# Mutating a minibinder against a thioredoxin-like fold domain-containing protein

Our target is a thioredoxin-like fold domain-containing protein, or possibly one domain of it.

Target sequence: MKIEILGPGCPNCEKLEEETKKAIEDLELKDIEVTKVDDPAEIAGKGVMNTPALAIDGEVKFSGRGP

Starting minibinder sequence: SKKEKEKERKKKFEKLADFLKKNAPDYYDLFRSLFLDVFENDAIKFMSEDEAEELEDMVDKISSDDLSDDEIDDIARRGISLLIKLLIKAALND

Structure prediction before any mutation:
């Protein structure tokens, strides 16, 4: 399983990454790769309009809401 | 019933959201966005009884008037992590 944190490295992106890693530990999931995606073209190509977003195995499961 | 439990759990998350908006605004936008996605994806149904107890513990603690900044930060992080767990569980069951 691959989890991608999509965003330009903003404070909310960092918080999402930190708490995603904790959630993985709490669920006792193994062999999980957590990576960051900060390329705007790649983020937009996945249909993400607001960052941060979280994708699981290439599918966006969470996307931020605008201000 | 199952629907009543889900409604009660939603209300508890709403109480946490109100608390975080006032007391931990740096975490509020992320918490709110996750909360909305959990409900739009019907992920609340994947909450275990252990997770429901953790949610109840957080709601009990926010009723206290003497929370430290570290305790408020901990509640915000626990709430966000719980919502992420629900989204992950929902994804695993797709």
């Amino acid at each position: 399983m691959k989890i991608e944190i999509l965003g330009p490295g903003c404070p909310n992106c960092e918080k999402l990454e930190e708490e995603t890693k904790k959630a993985i530990e709490d669920l006792e999931l193994k062999d999980i790769e957590v990576t960051k995606v900060d390329d705007p073209a790649e983020i937009a190509g996945k249909g993400v309009m607001n960052t941060p977003a979280l994708a699981i195995d290439g599918e966006v499961k969470f996307s931020g809401r605008g201000p | 019933s199952k629907k009543e439990k889900e409604k009660e759990r939603k209300k508890k998350f709403e109480k946490l959201a109100d608390f975080l908006k006032k007391n931990a605004p740096d975490y509020y936008d992320l918490f709110r966005s996750l909360f909305l996605d959990v409900f739009e994806n019907d992920a609340i149904k994947f909450m275990s009884e252990d997770e429901a107890e953790e949610l109840e513990d957080m709601v009990d603690k926010i009723s206290s008037d003497d929370l430290s900044d570290d305790e408020i930060d901990d509640i915000a992080r626990r709430g966000i992590s719980l919502l992420i767990k629900l989204l992950i569980k929902a994804a695993l069951n797709d």

Every structure and binding effect we discuss is predicted by computation, and none is measured in a laboratory.

## L87→I

We begin with L87→I, in the binder's helix 4. The predicted interaction gains strength over the starting design.

Leucine here only grazes the target's K61 and F62, whereas isoleucine rests against the F62 ring. Elsewhere, binder S33 comes into contact with target R65, and binder D37 loses a hydrogen bond to the backbone of target S63. The two side chains are the same size, so the benefit probably comes from shape. This mutant becomes our template, the best design so far, on which we build.

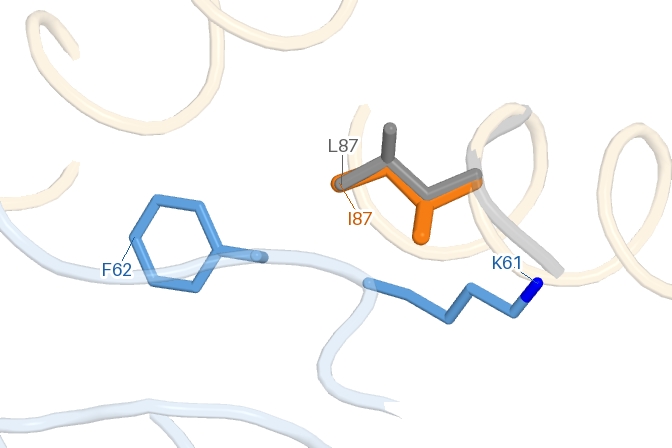
L87→I beside target K61 and F62, with the old side chain in gray, the new one in orange and target residues in blue. Here and below, any dashes link polar atoms that lie close in one sampled model; the discussion ignores those that don't recur across predictions.

## E40→N, S81→Y and I88→R

Now take E40→N in helix 2, with S81→Y and I88→R in helix 4. Owing to these mutations, the modelled complex weakens sharply.

In the template, E40 forms a salt bridge with target R65, S81 sits lightly against the target helix around A23, and I88 leans on target L27. The mutant cannot be placed reliably, so we have no new contacts to read. A lost charge pair, a bulky ring or a charge facing leucine could each do harm. We keep the template.

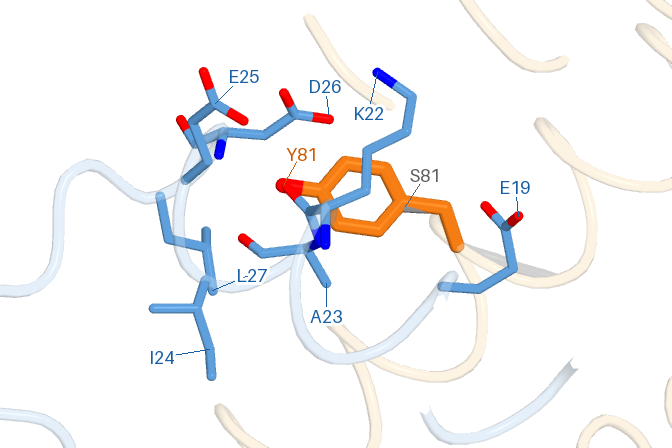
S81→Y, with the mutant laid onto the template's pose, beside target E19 and K22 through L27.

## S33→D and S81→R

We evaluate S33→D in helix 2 together with S81→R in helix 4. The verdict is a predicted gain.

Like serine, D33 touches target F62 and R65 and hydrogen-bonds to the R65 backbone, but it also reaches target G64. R81 stretches along target K22 and A23 and forms a salt bridge with E19. Binder R77 gains salt bridges with target E18 and E19, although both arginines lie near the positive K22. A closer fit at the loop and charge pairing at the helix may both contribute. Both mutations enter the template.

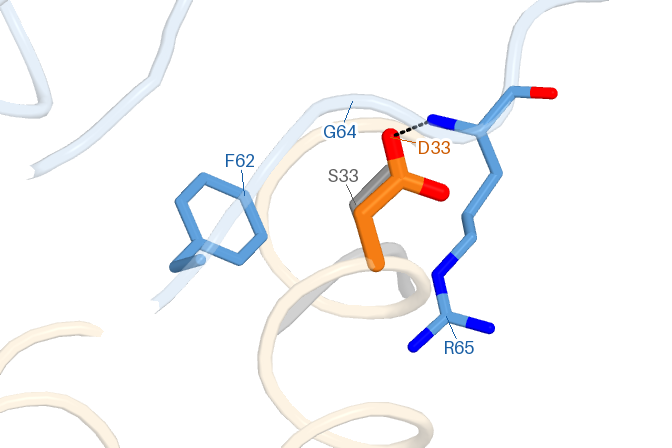
S33→D beside target F62, G64 and R65.

## R77→K

With R77→K in helix 4, the binder's predicted hold on the target is essentially unchanged.

Lysine still lies against target E19, but gives up arginine's salt bridges with E18 and E19. It also avoids the close approach to target K22. Perhaps lost attraction and relieved repulsion cancel, or perhaps these bridges are worth little in water. The template stays as it is.

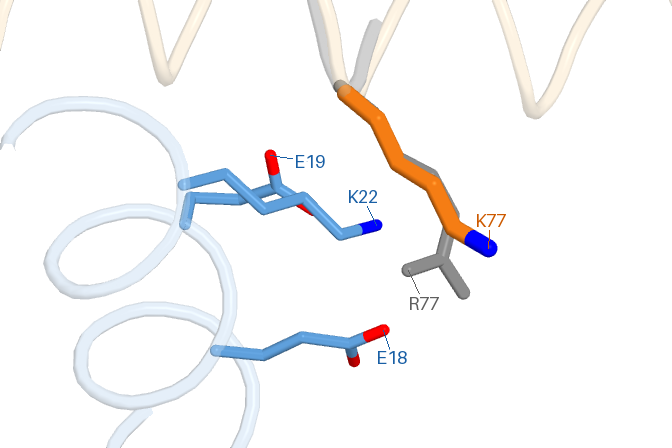
R77→K beside target E18, E19 and K22.

## Y27→M and E40→Q

Next is the mutant carrying Y27→M and E40→Q, both in helix 2. The prediction is an impaired binder.

Methionine keeps tyrosine's contact with target K15, but uncharged Q40 cannot keep the salt bridge and only brushes target R65. That arginine also loses its salt bridge with binder D37 and its backbone hydrogen bond with binder D33, while binder L30 leaves target K15. New contacts, from binder D26 to target N12 and binder I87 to target K61, apparently do not compensate. The disruption around R65 is a plausible cause, though we cannot separate the mutations. Neither is kept.

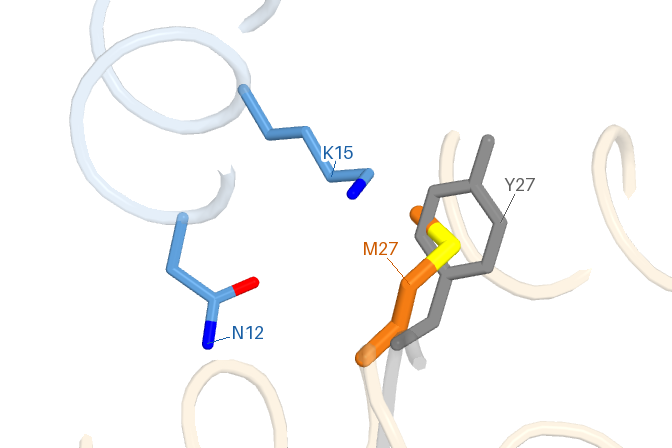
Y27→M beside target N12 and K15.

## R32→E and R81→A

Here we pair R32→E in helix 2 with R81→A in helix 4. The computed interaction keeps roughly the strength of the template.

R32 hydrogen-bonds to the backbone of target G66, while glutamate finds no lasting partner. Alanine at 81 loses the salt bridge with target E19 and scarcely reaches K22 and A23, and binder D33 slips off target G64. The contacts alone would suggest a loss, so neither arginine seems essential. We stay with the template.

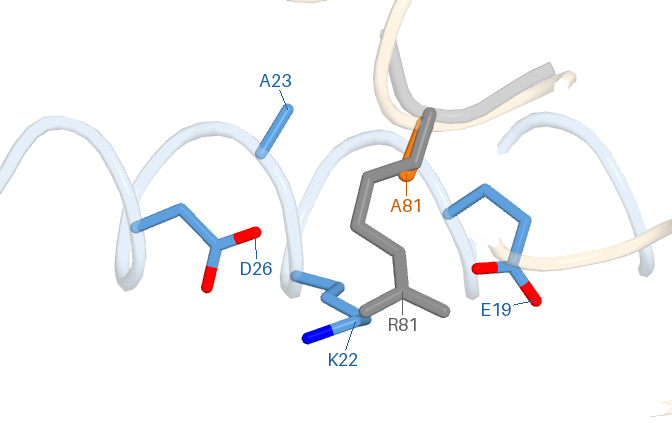
R81→A beside target E19, K22, A23 and D26.

## L30→I and E40→A

Owing to L30→I and E40→A, both in helix 2, the complex is predicted to weaken greatly.

L30 nestles against target K15, L16 and F62. Isoleucine touches N12 and K15 instead, abandoning the hydrophobic partners. Alanine at 40 loses the salt bridge with target R65, and binder D33 loses its hydrogen bond to that residue's backbone. Either mutation could be responsible, and we keep neither. Notice that the same leucine-to-isoleucine swap brings position 87 onto F62, so the shape that fits seems to depend on the site.

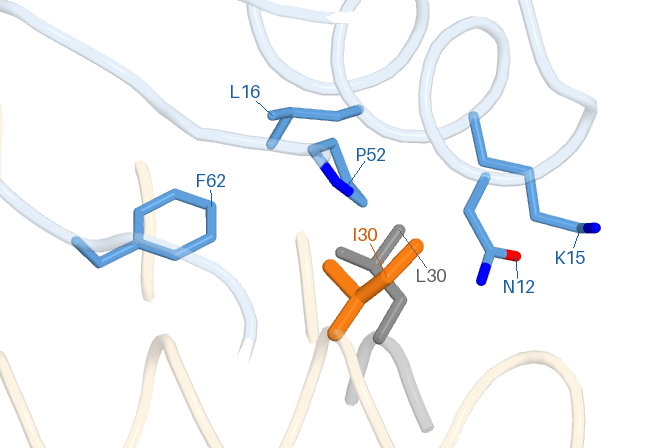
L30→I among target N12, K15, L16, P52 and F62.

## D29→T and L92→F

We assess D29→T in helix 2 with L92→F in helix 4. The computed verdict is neutral.

Binder position 29 only skims target N12, whether it holds aspartate or threonine. Phenylalanine at 92 meets target M1 and L29, just as leucine does. This patch appears to accept either hydrophobic side chain without rewarding extra bulk. The template is unchanged.

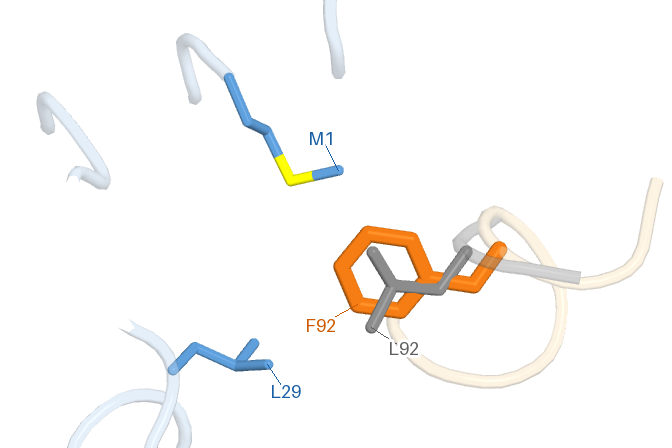
L92→F beside target M1 and L29.

## K11→R and I84→V

With K11→R in helix 1 and I84→V in helix 4, the modelled hold on the target stays about the same.

Position 11 has no stable target contact in either form. I84 touches target L16, E19, T20 and A23, and the shorter valine retains only T20 and A23. That smaller footprint seems sufficient, but this mutant does not replace the template.

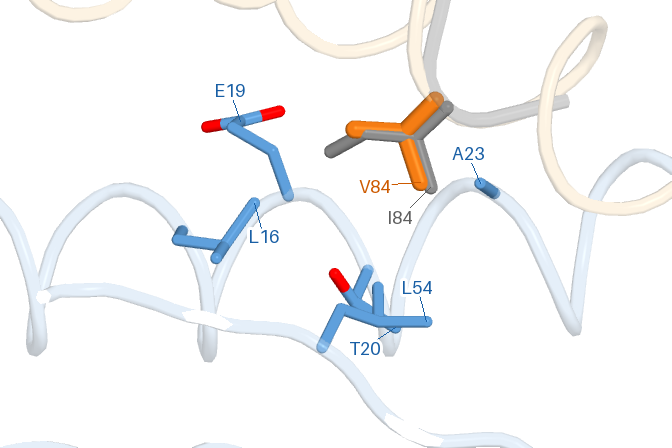
I84→V among target L16, E19, T20, A23 and L54.

## D37→T, R77→K and I84→V

Consider the mutant combining D37→T in helix 2 with R77→K and I84→V in helix 4. The prediction is an improved binder.

Threonine keeps aspartate's contact with target F62 and replaces the salt bridge to target R65 with a hydrogen bond. K77 again gives up its salt bridges, and V84 again retreats to target T20 and A23.

We have seen both helix 4 mutations in neutral mutants, which points toward T37. Its methyl and hydroxyl groups may suit a place between an aromatic ring and an arginine. But we have not seen it alone, and the gain could depend on the combination. All three mutations enter the template.

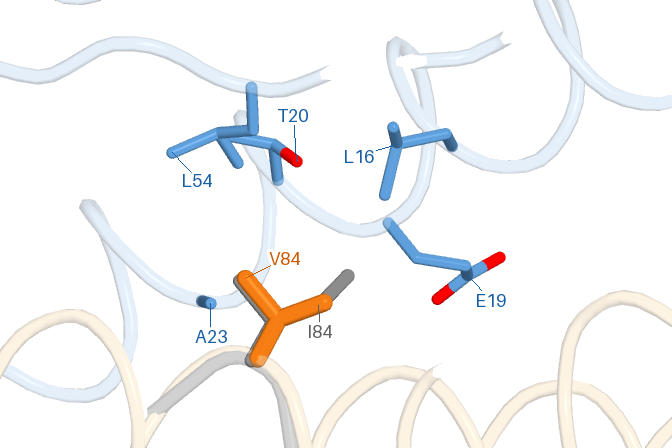
I84→V in this combination, with target L16, E19, T20, A23 and L54.

## K45→Q and E51→D

The mutant with K45→Q in a loop and E51→D in helix 3 is expected to bind about as strongly as the template.

Neither lysine nor glutamine at 45 engages the target. E51 just reaches target L27, and the shorter aspartate loses that faint contact, apparently at little cost. We carry neither forward.

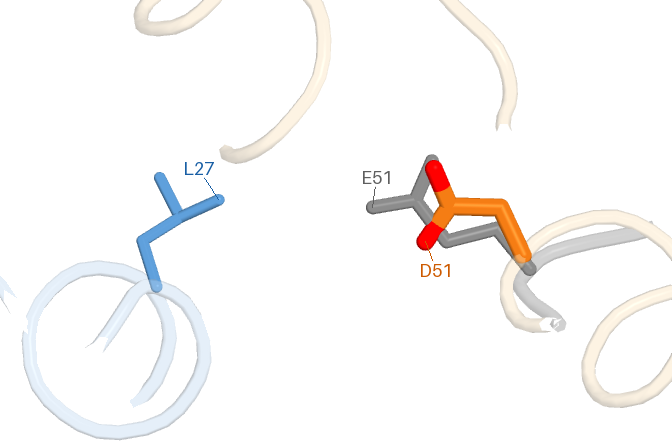
E51→D near target L27.

## D29→N and F46→Y

After D29→N in helix 2 and F46→Y in a loop, the modelled complex holds together much as before.

Neither position has a persistent target contact in the template or the mutant. Binder R32 picks up a hydrogen bond to the backbone of target G66, without evident benefit. The template stands.

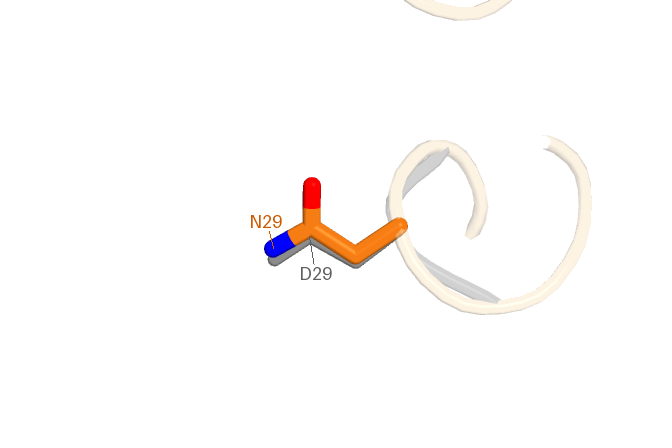
D29→N, with no target residue close enough to be drawn.

## I80→R

We evaluate I80→R, in helix 4, on its own. The verdict is a predicted loss.

Isoleucine rests against target E19. Arginine keeps that contact, adds a salt bridge to it and reaches target K15, while binder L30 gains contact with target N12. These additions do not explain the result. Possibly, stripping water from a charged group near K15 costs more than the bridge returns. We keep I80.

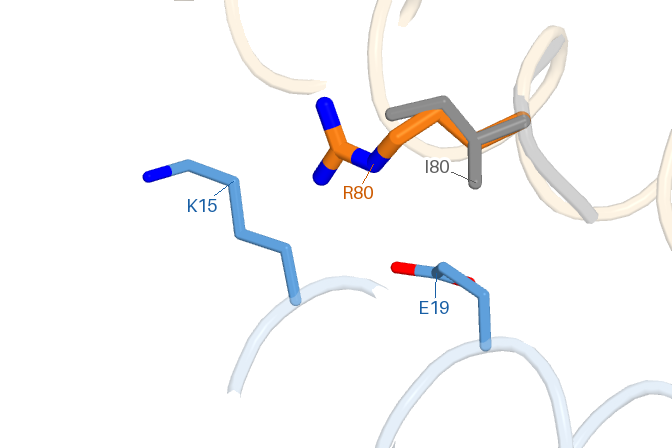
I80→R beside target K15 and E19.

## K61→E and D69→K

With K61→E in the binder's helix 3 and D69→K in its helix 4, the predicted hold is effectively unchanged.

This K61 is the binder's own, distinct from the target's K61. Neither mutated position makes a lasting target contact before or after, which probably explains why reversing their charges matters so little. We retain the template.

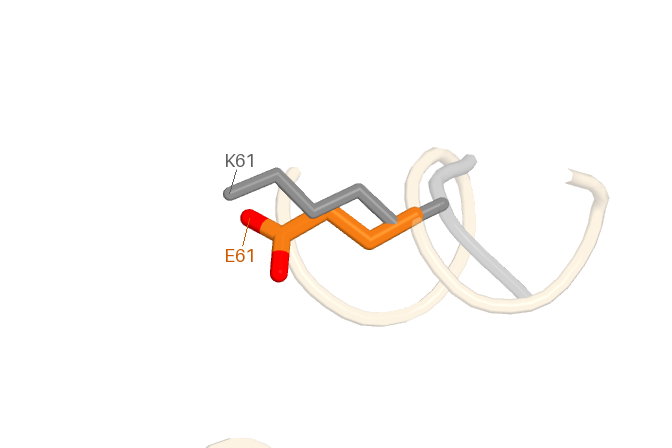
Binder K61→E, with no target residue near enough to be shown.

## I44→L, E51→D and K61→E

Now we have the loop mutation I44→L, with E51→D and K61→E in the binder's helix 3. The prediction is an equivalent binder.

Positions 44 and 61 stay out of steady contact, and D51 again loses the light touch on target L27. The interface seems indifferent to these mutations, and none is adopted.

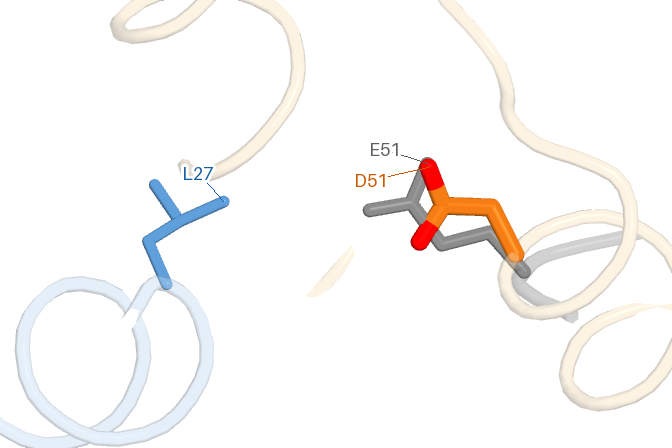
E51→D in this mutant, shown with target L27.

## A43→Y, I44→L and E51→D

Take A43→Y and I44→L in the loop, with E51→D in helix 3. The computed interaction remains about as strong as the template's.

Even a large tyrosine at 43 finds no stable partner on the target. Nor does L44, and D51 falls short of target L27. The template stays.

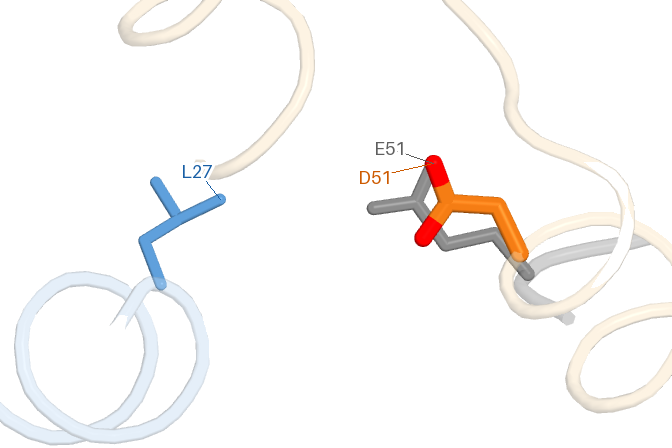
E51→D and the target's L27.

## The resulting design

The best design is the template carrying S33→D, D37→T, R77→K, S81→R, I84→V and L87→I. It is predicted to bind far better than the start, and its interface is modelled with confidence.

Final sequence: SKKEKEKERKKKFEKLADFLKKNAPDYYDLFRDLFLTVFENDAIKFMSEDEAEELEDMVDKISSDDLSDDEIDDIAKRGIRLLVKLIIKAALND

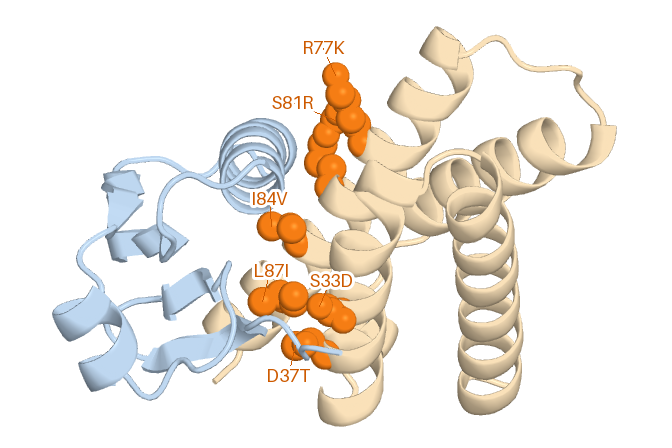
The whole final complex, with the target in pale blue, the binder in pale orange and side chains that differ from the start as orange spheres.

## What this target wants from a binder

The predictions favor an interface carried by helices 2 and 4. Around target F62, they favor well-fitted hydrophobic side chains: leucines at binder positions 30 and 34, and isoleucine over leucine at 87. Around target R65, they favor a polar set, with D33 bonding to its backbone, T37 offering a hydrogen bond and E40 supplying a negative charge. Every mutant lacking E40 fares worse, although each carries other mutations too.

Along helix 4, the favored design is largely hydrophobic where it meets the target. Binder I80 lies against target E19, valine or isoleucine at 84 against T20 and A23, I88 against I3 and L27, and leucine or phenylalanine at 92 against M1 and L29. Binder K85 and D94 pair with target D26 and K61, though no mutant tests them. The salt bridges from positions 77 and 81 appear dispensable, and mutations away from the interface change little.

The predictions argue against arginine at 80. Less directly, they caution against removing the charge at 40, replacing Y27 with methionine or L30 with isoleucine, and combining tyrosine at 81 with arginine at 88. On this surface, they favor a side chain that fits its surroundings over one that merely adds a salt bridge.